# Changing a nanobody's interface with hypoxic response protein 1

The starting design was a 112-residue nanobody (VHH) set against a largely helical patch of hypoxic response protein 1 from Actinomycetes.

Target: MTAPTAEKTARDLMHSGVQCVKSTETVATAAVKMRDLDVGCMPICGPDDKLIGMLTDRDIVTECVAQGKDMTMMQAGDLAHGRPAWVKSTATKDQVLALMSEHQVRRLPVIEDGKLVGMISECDLVRGLEKDDVAKFCNAVYGV

Starting nanobody: EVQLVESGGGLVQAGGSLRLSCVASGITIRNGFMAWYRQPPGNERDWVATIFGRRLFYADSVKGRFTVSRDNAKNTLYLQMNSLEPEDTATYYCWDVLNNIWGQGTLVTVSS

Modelled complex:
């Protein structure tokens, strides 16, 4: 018999200390951060660290690379999605998964009291599954 | 000085395959943000594929037929082109997107 598992929330599962890209920074800066952090998306923040959008590697590819544009001449805020999907810090694992599926995204910003407090990924959700399921999922998605 | 040199182009019959190479110098391709473009005769350059970190992106017209890869030991980006069609005839360029450096291109001609 396994011990009852406390229900985990987005805050419990997320990566805190999120590096935000300011809306006035260049797309090139966002691309470098994505590369260095090995992530496919970055939150875009306004003046008070408030989330105003998300920028993904696919957005950069479709809007900059595929258009042959110089990403050092474009602002991250100009490419950010107008209505970012996000989750409350109190969201359950199932609620987070539902939003990821609905919006077809693999990472979501976590918002608490109107502020960005972290990012939660598919892999973070899988950590709340049983051990066999975690290994299968991570191997299928990341080849580990 | 940063340079990108493409090679491996040539004449091939429809349905055939070619592998293009882009050898980089002056930069390390390992963590590069690299793209393949092509310019059909008399037309503008069209995006073909991108490698960004560990992510690969393809234009719809080549998806399933072309594959991008890299060999970090040789500092080389590859484009494997299978099931080639006459519409794939173009000069192919590699592009270092972050540094905005283009290669000189390599010509691929696909005949019927």
């Amino acid at each position: 018999m396994t011990a009852p598992t406390a229900e985990k929330t987005a805050r419990d599962l997320m990566h805190s200390g999120v590096q935000c890209v300011k809306s006035t920074e260049t797309v090139a800066t966002a691309a470098v951060k994505m590369r260095d952090l090995d992530v496919g998306c970055m939150p875009i923040c306004g003046p008070d660290d408030k989330l105003i959008g998300m920028l993904t590697d696919r957005d950069i590819v479709t809007e900059c690379v595929a258009q042959g544009k110089d990403m050092t001449m474009m602002q991250a805020g100009d490419l950010a999605h107008g209505r970012p999907a996000w989750v409350k810090s109190t969201a359950t694992k199932d609620q987070v998964l539902a939003l990821m599926s609905e919006h077809q995204v693999r990472r979501l910003p976590v918002i608490e009291d109107g502020k960005l407090v972290g990012m939660i990924s598919e892999c973070d959700l899988v950590r709340g599954l049983e051990k066999d399921d975690v290994a299968k999922f991570c191997n299928a998605v990341y080849g580990v | 000085e940063v340079q990108l040199v493409e090679s491996g182009g040539g004449l091939v019959q429809a349905g055939g395959s070619l592998r293009l190479s882009c050898v980089a110098s002056g930069i390390t391709i390992r963590n590069g943000f690299m793209a393949w473009y092509r310019q059909p005769p008399g037309n503008e350059r069209d995006w073909v594929a991108t490698i960004f970190g560990r992510r690969l992106f393809y234009a719809d017209s080549v998806k399933g037929r072309f594959t991008v890869s890299r060999d970090n030991a040789k500092n080389t980006l590859y484009l494997q082109m299978n099931s080639l069609e006459p519409e794939d005839t173009a000069t192919y360029y590699c592009w270092d997107v972050l540094n905005n450096i283009w290669g000189q291109g390599t010509l691929v001609t696909v005949s019927s």

Numbering runs sequentially along each chain, with no antibody scheme. All structures and outcomes here were computed, and none was measured experimentally.

The nanobody's F33 (CDR1), W47 (framework), T50, F52 and F57 (CDR2), and W95, V97 and L98 (CDR3) covered a mostly hydrophobic surface that included target A31, M34, V61, V65 and M71. Framework Y37 hydrogen-bonded to the target backbone at V65, A66 and G68, while CDR2's R54 and R55 formed salt bridges with target D38 and D57, respectively.

Each round was compared with the parent sequence, meaning the best design up to that point. All changes were made in the nanobody.

## Round 1: R54Y/F57L

In CDR2, R54 paired with target D38, and F57 lay against target D57, R58 and V61. Predicted affinity fell sharply with both replaced, and the variant could not be placed reliably. Losing the charge pair, the broad ring or both could have been responsible.

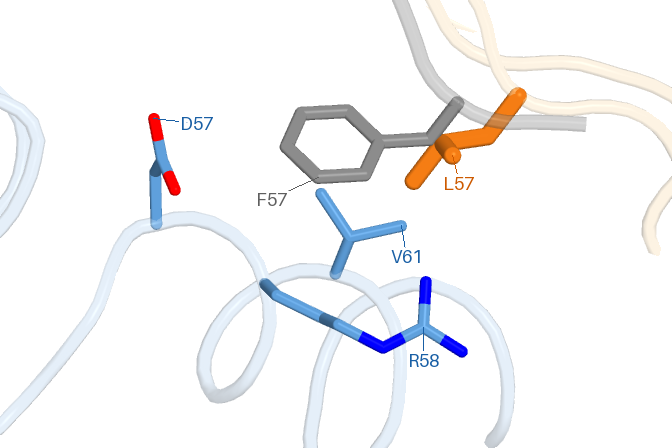
F57L beside target D57, R58 and V61, overlaying the old side chain in gray and the new in orange, with target residues in blue. Here and below, any dashes link polar atoms that lie close in one sampled model; the text goes by what most predictions agree on, which may be fewer bonds.

## Round 2: R30E/F33L

Both positions are in CDR1, where R30 had no lasting contact and F33 touched target A31, I60, V65 and M71. Computed binding went up, and this became the parent sequence.

E30 also stayed clear of the target. L33 kept V65 and M71, while the nanobody's F52 picked up target I60. The smaller leucine may have let its neighbor settle in, but the charge reversal could also have contributed.

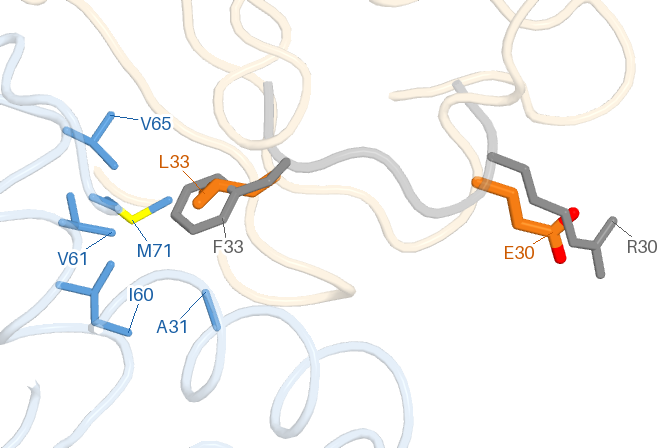
R30E/F33L with target A31, I60, V61, V65 and M71.

## Round 3: R55W

CDR2's R55 rested against target D57 and formed a salt bridge with it. Tryptophan here was computed to be unfavorable. It only grazed target G40, D57 and Y142, so a charge pair had apparently been traded for a ring with little to lie against.

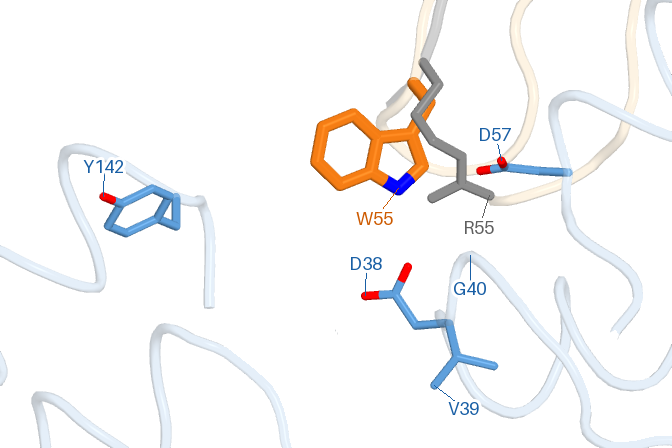
R55W near target G40, D57 and Y142.

## Round 4: A35F

A35, in CDR1, made only light contact with target V65. With phenylalanine, computed binding dropped steeply and no dependable binding mode emerged. There was probably too little room for a ring, which would have held the surfaces apart.

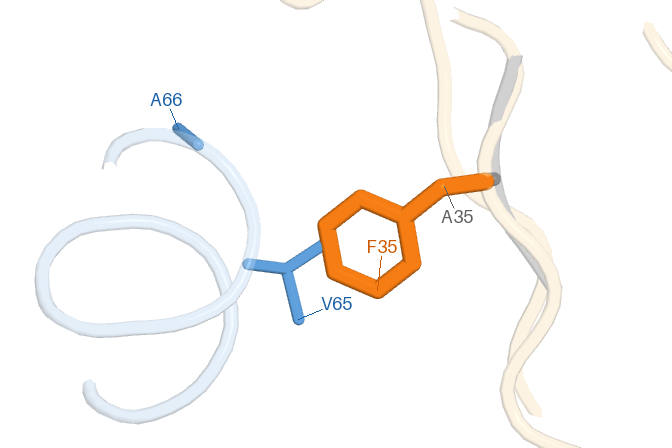
A35F, superimposed on the parent's pose, with target V65 and A66.

## Round 5: F57S

This change removed only the CDR2 ring that covered target D57, R58 and V61. Predicted affinity fell a long way, leaving the nanobody's placement uncertain. Serine is short and polar, and presumably could not cover the valine or the nonpolar stems of the charged residues.

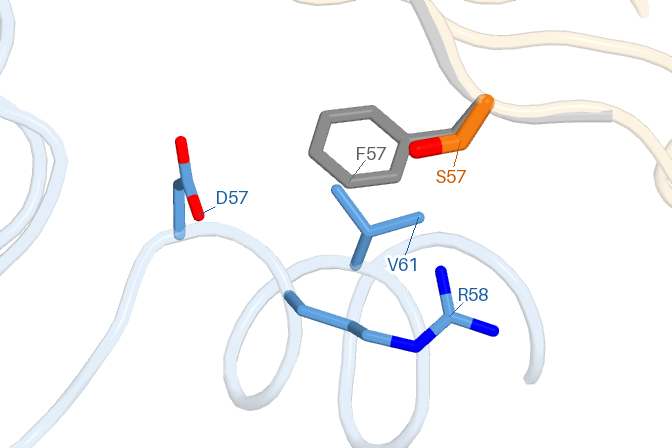
F57S, overlaid on the parent's pose, with target D57, R58 and V61.

## Round 6: N31Q

CDR1's N31 just brushed target R35. Lengthening it to glutamine left predicted affinity about level, and the parent sequence stayed. Q31 made fuller contact with R35, but extra contact with a flexible arginine was seemingly worth little.

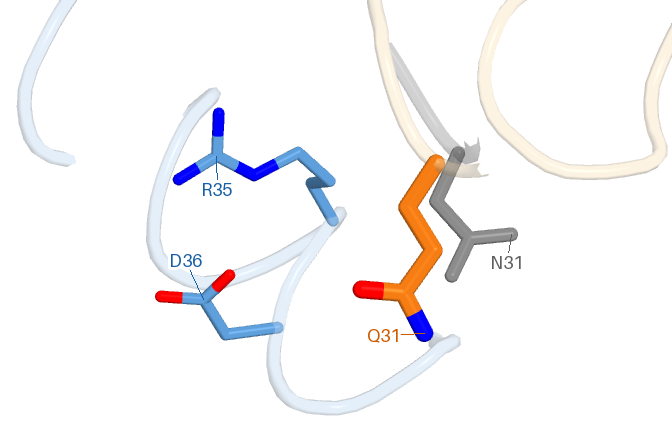
N31Q next to target R35 and D36.

## Round 7: G53R

G53, in CDR2, had no consistent contact with the target. Predicted affinity rose with arginine, which joined R30E/F33L in the parent sequence.

R53 lay along target R35, D38 and V39, formed salt bridges with D38 and D57, and hydrogen-bonded to the V39 backbone. Next door, the nanobody's F52 gained target R35 and lost I60. Arginine's long stem and positive, hydrogen-donating tip likely suited this gap between acidic residues.

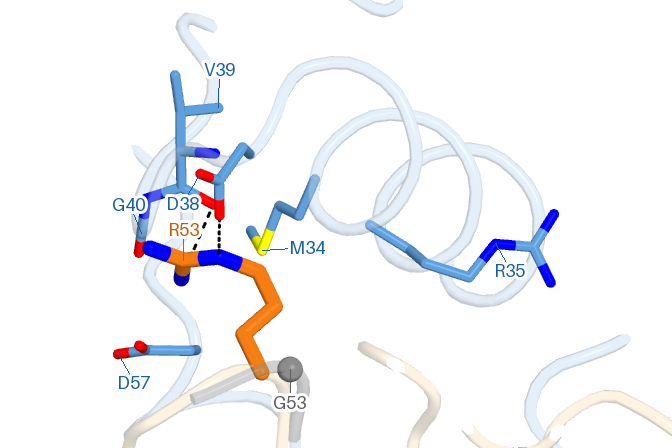
G53R among target M34, R35, D38, V39, G40 and D57.

## Round 8: F57E/W95D

F57 still covered target D57, R58 and V61, whereas CDR3's W95 by now only skimmed target V65 and K69. The pair of acidic replacements was computed to be unfavorable.

E57 formed a salt bridge with target R58 and touched V61 and T62, while D95 had no stable contact. Other CDR2 residues gained contacts, but the nanobody's Y37 lost its hydrogen bonds to the backbone of target V65 and G68. Those gains apparently could not offset the missing rings and hydrogen bonds, though neither change could be blamed individually.

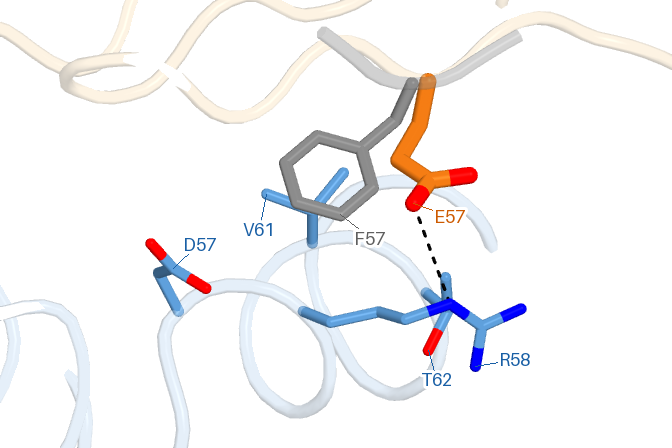
F57E with target D57, R58, V61 and T62.

## Round 9: T50V/F52L

Within CDR2, T50 sat against target V61 and V65, and F52 spanned target A31, M34, R35 and D57. Computed binding went down. V50 kept the threonine's partners, but L52 managed only a glancing contact with D57. That pointed toward the lost ring, although this round did not separate the changes.

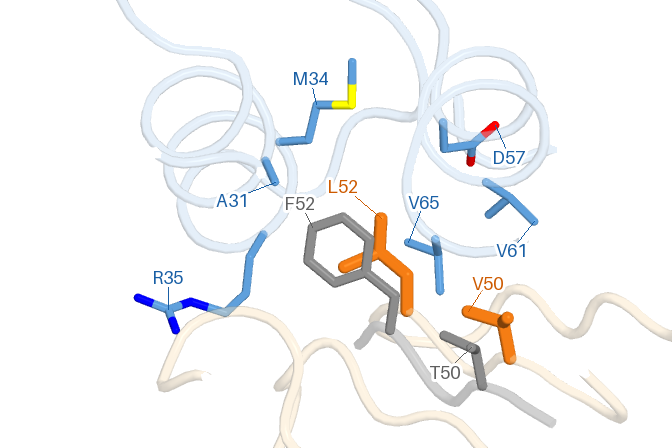
T50V/F52L with target A31, M34, R35, D57, V61 and V65.

## Round 10: R55K

R55 was paired with target D57 and also lay close to the like charge of target R58. Lysine made no real difference to predicted affinity and was not carried forward. It kept both the packing and the salt bridge with D57. Together with R55W, this suggested that positive charge mattered more than which residue supplied it.

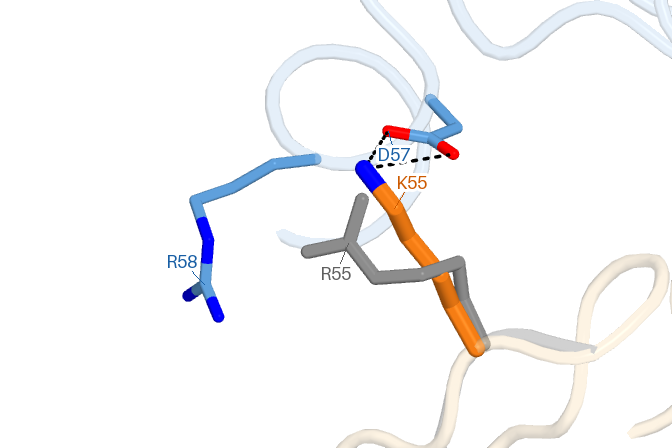
R55K beside target D57 and R58.

## Round 11: L33Y/R54K

L33 touched target V65 and M71, and R54 held its salt bridge to target D38. Together the changes were computed to be strongly unfavorable, and no trustworthy complex resulted.

Phenylalanine had fitted at position 33 in the starting design, so a ring alone was an unlikely explanation. Tyrosine's hydroxyl may have been poorly suited to the hydrophobic patch, or lysine may have paired less well with D38.

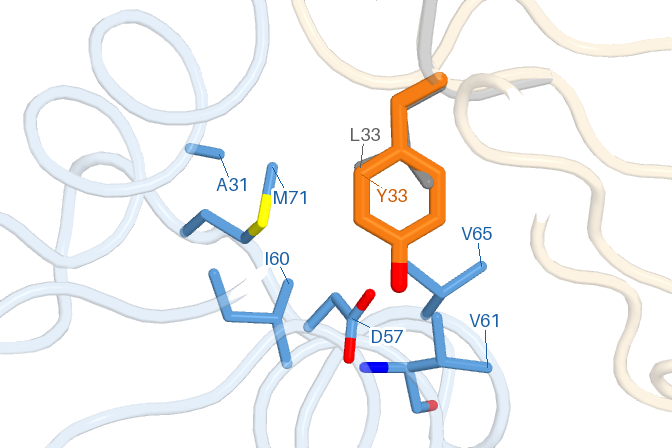
L33Y, placed on the parent's pose, with target A31, I60, V61, V65 and M71.

## Round 12: F52S/F57L

These CDR2 phenylalanines flanked target D57, with F52 also reaching target A31, M34 and R35, and F57 reaching target R58 and V61. Predicted affinity plunged, and the nanobody had no well-defined position. Removing both rings probably stripped away much of the loop's nonpolar contact.

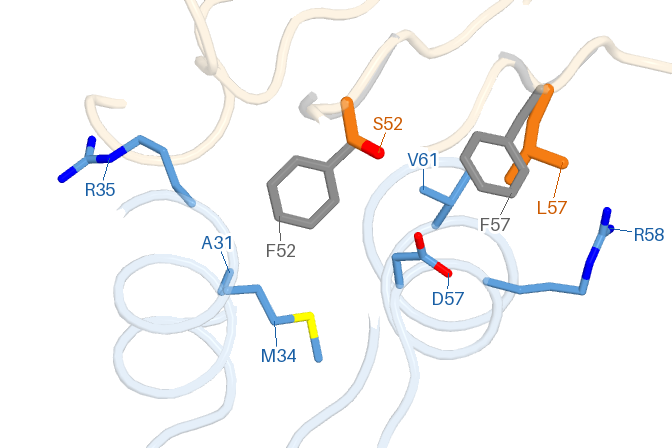
F52S/F57L, superimposed on the parent's pose, with target A31, M34, R35, D57, R58 and V61.

## Round 13: L98M

CDR3's L98 lay against target A31, V32, R35 and M71. Computed binding was essentially unchanged with methionine, so the parent sequence kept leucine. M98 lost M71 but retained the other partners, suggesting some latitude for hydrophobic side chains of similar size.

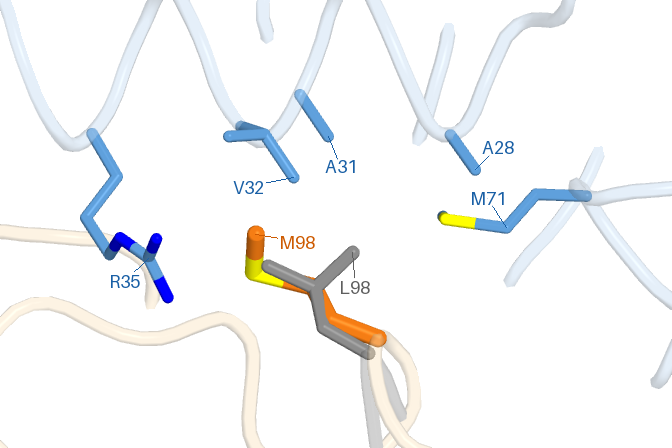
L98M with target A28, A31, V32, R35 and M71.

## Round 14: F52Q/W95E

F52 covered target A31, M34, R35 and D57, while W95 had only slight contact with target V65 and K69. Computed binding went far down, without a credible docked arrangement. Glutamine was probably a poor substitute for the ring, though a new charge near the hydrophobic V65 could also have hurt.

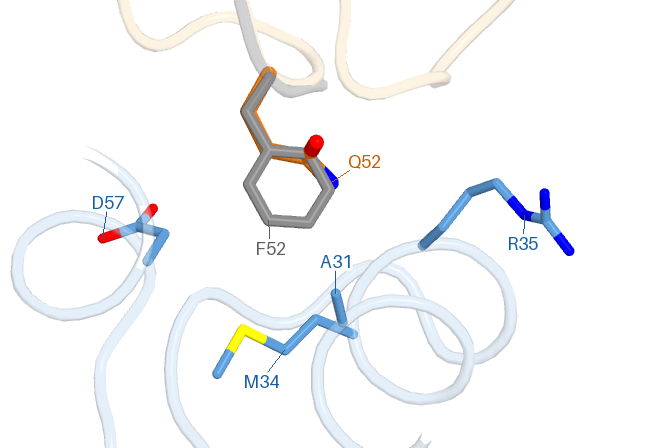
F52Q, overlaid on the parent's pose, with target A31, M34, R35 and D57.

## Round 15: R53N/L98K

R53 bridged target D38 and D57 and bonded to the V39 backbone, while L98 touched target A31, V32, R35 and M71. Predicted affinity fell.

N53 touched target R35 and hydrogen-bonded to the M34 backbone, but the salt bridges were gone, and K98 retained only target V32. Nearby, the nanobody's N31 gained target R35 as F52 exchanged it for I60. Both the lost charge pairs and the thinner hydrophobic contact plausibly contributed.

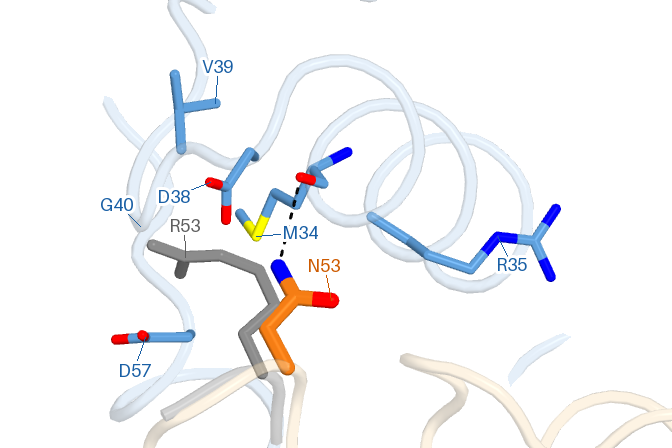
R53N among target M34, R35, D38, V39, G40 and D57.

## Round 16: L33M/F52G

L33 met target V65 and M71, next to where F52 met target A31, M34, R35 and D57. This combination proved highly unfavorable in the computation, and its binding mode was unresolved. Glycine likely left a cavity and loosened CDR2, although methionine's share of the effect remained unknown.

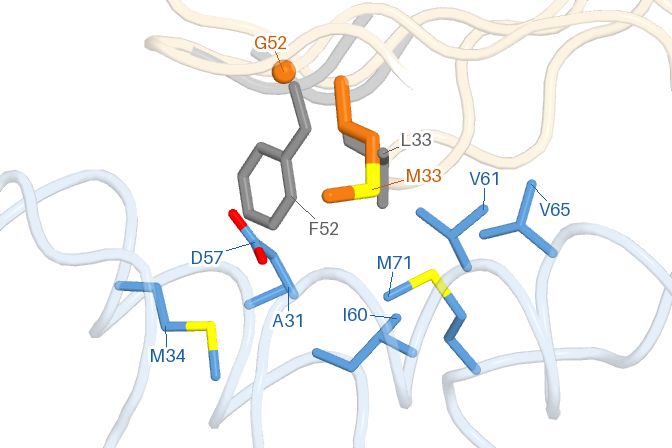
L33M/F52G, placed on the parent's pose, with target A31, M34, D57, I60, V61, V65 and M71.

## Round 17: F52L

This time F52, with its contacts to target A31, M34, R35 and D57, was changed alone. Computed binding went down.

L52 only brushed target R35 and D57. The neighboring R53 gained a hydrogen bond to the target's R35 backbone but lost its hold on V39 and its salt bridge to D57. The ring therefore seemed both to fill space and to position the arginine, and its loss could have accounted for round 9.

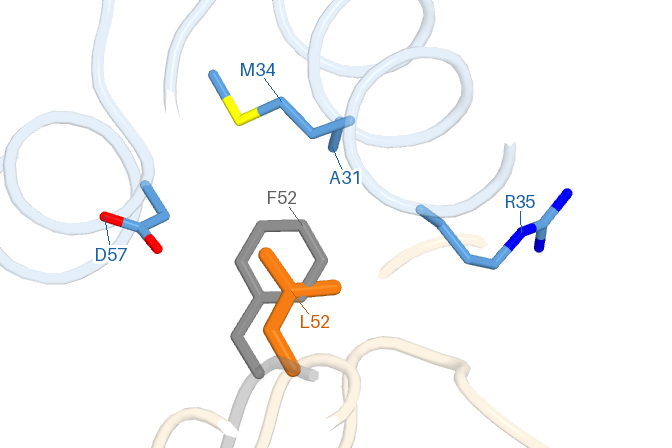
F52L with target A31, M34, R35 and D57.

## Round 18: T50V/F52G

T50 contacted target V61 and V65, and F52 contacted target A31, M34, R35 and D57. The fall in predicted affinity was large, and no convincing placement was found. T50V had still allowed a defined complex alongside leucine in round 9, making glycine the likelier cause.

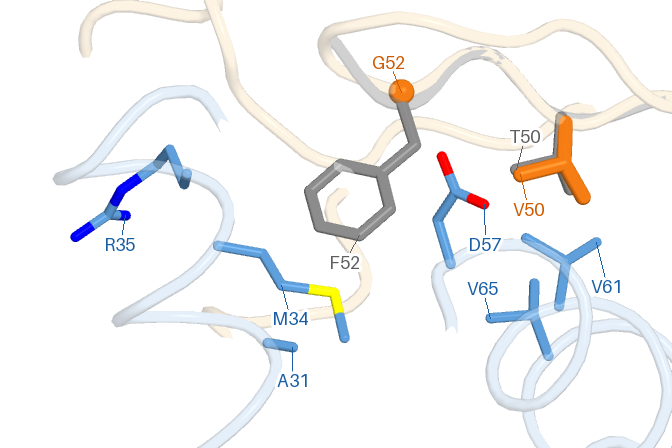
T50V/F52G, superimposed on the parent's pose, with target A31, M34, R35, D57, V61 and V65.

## What the predictions favored

The best design overall came from round 7 and carried R30E/F33L/G53R. Its predicted affinity was far above the starting design's, and its interface was modelled with moderate confidence.

Final nanobody: EVQLVESGGGLVQAGGSLRLSCVASGITIENGLMAWYRQPPGNERDWVATIFRRRLFYADSVKGRFTVSRDNAKNTLYLQMNSLEPEDTATYYCWDVLNNIWGQGTLVTVSS

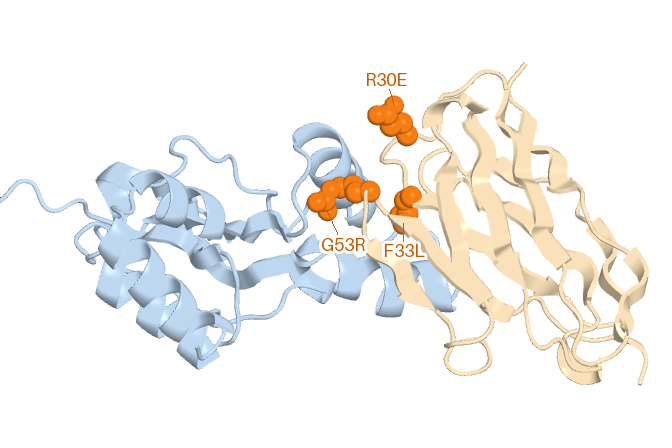
The final complex, with the target in pale blue, the nanobody in pale orange and the side chains that differ from the start as orange spheres.

On the target's acidic side, the predictions favored positive charge in CDR2: arginine at 53 to reach target D38 and D57, and arginine or lysine at 55 for D57. The nanobody's R54 also paired with D38, but was never changed alone.

On the hydrophobic surface, they favored phenylalanine at nanobody positions 52 and 57, covering target A31, M34 and V61. Leucine at 33 (introduced alongside E30) and leucine or methionine at 98 suited the patch around target V32, V65 and M71. Nanobody T50 and V97 added contact with target V65, and framework Y37 supplied backbone hydrogen bonds.

The predictions argued against bulk at nanobody position 35, trading the charge at 55 for a ring, and above all shrinking F52 or F57, since every variant that replaced either ring was computed to bind less well.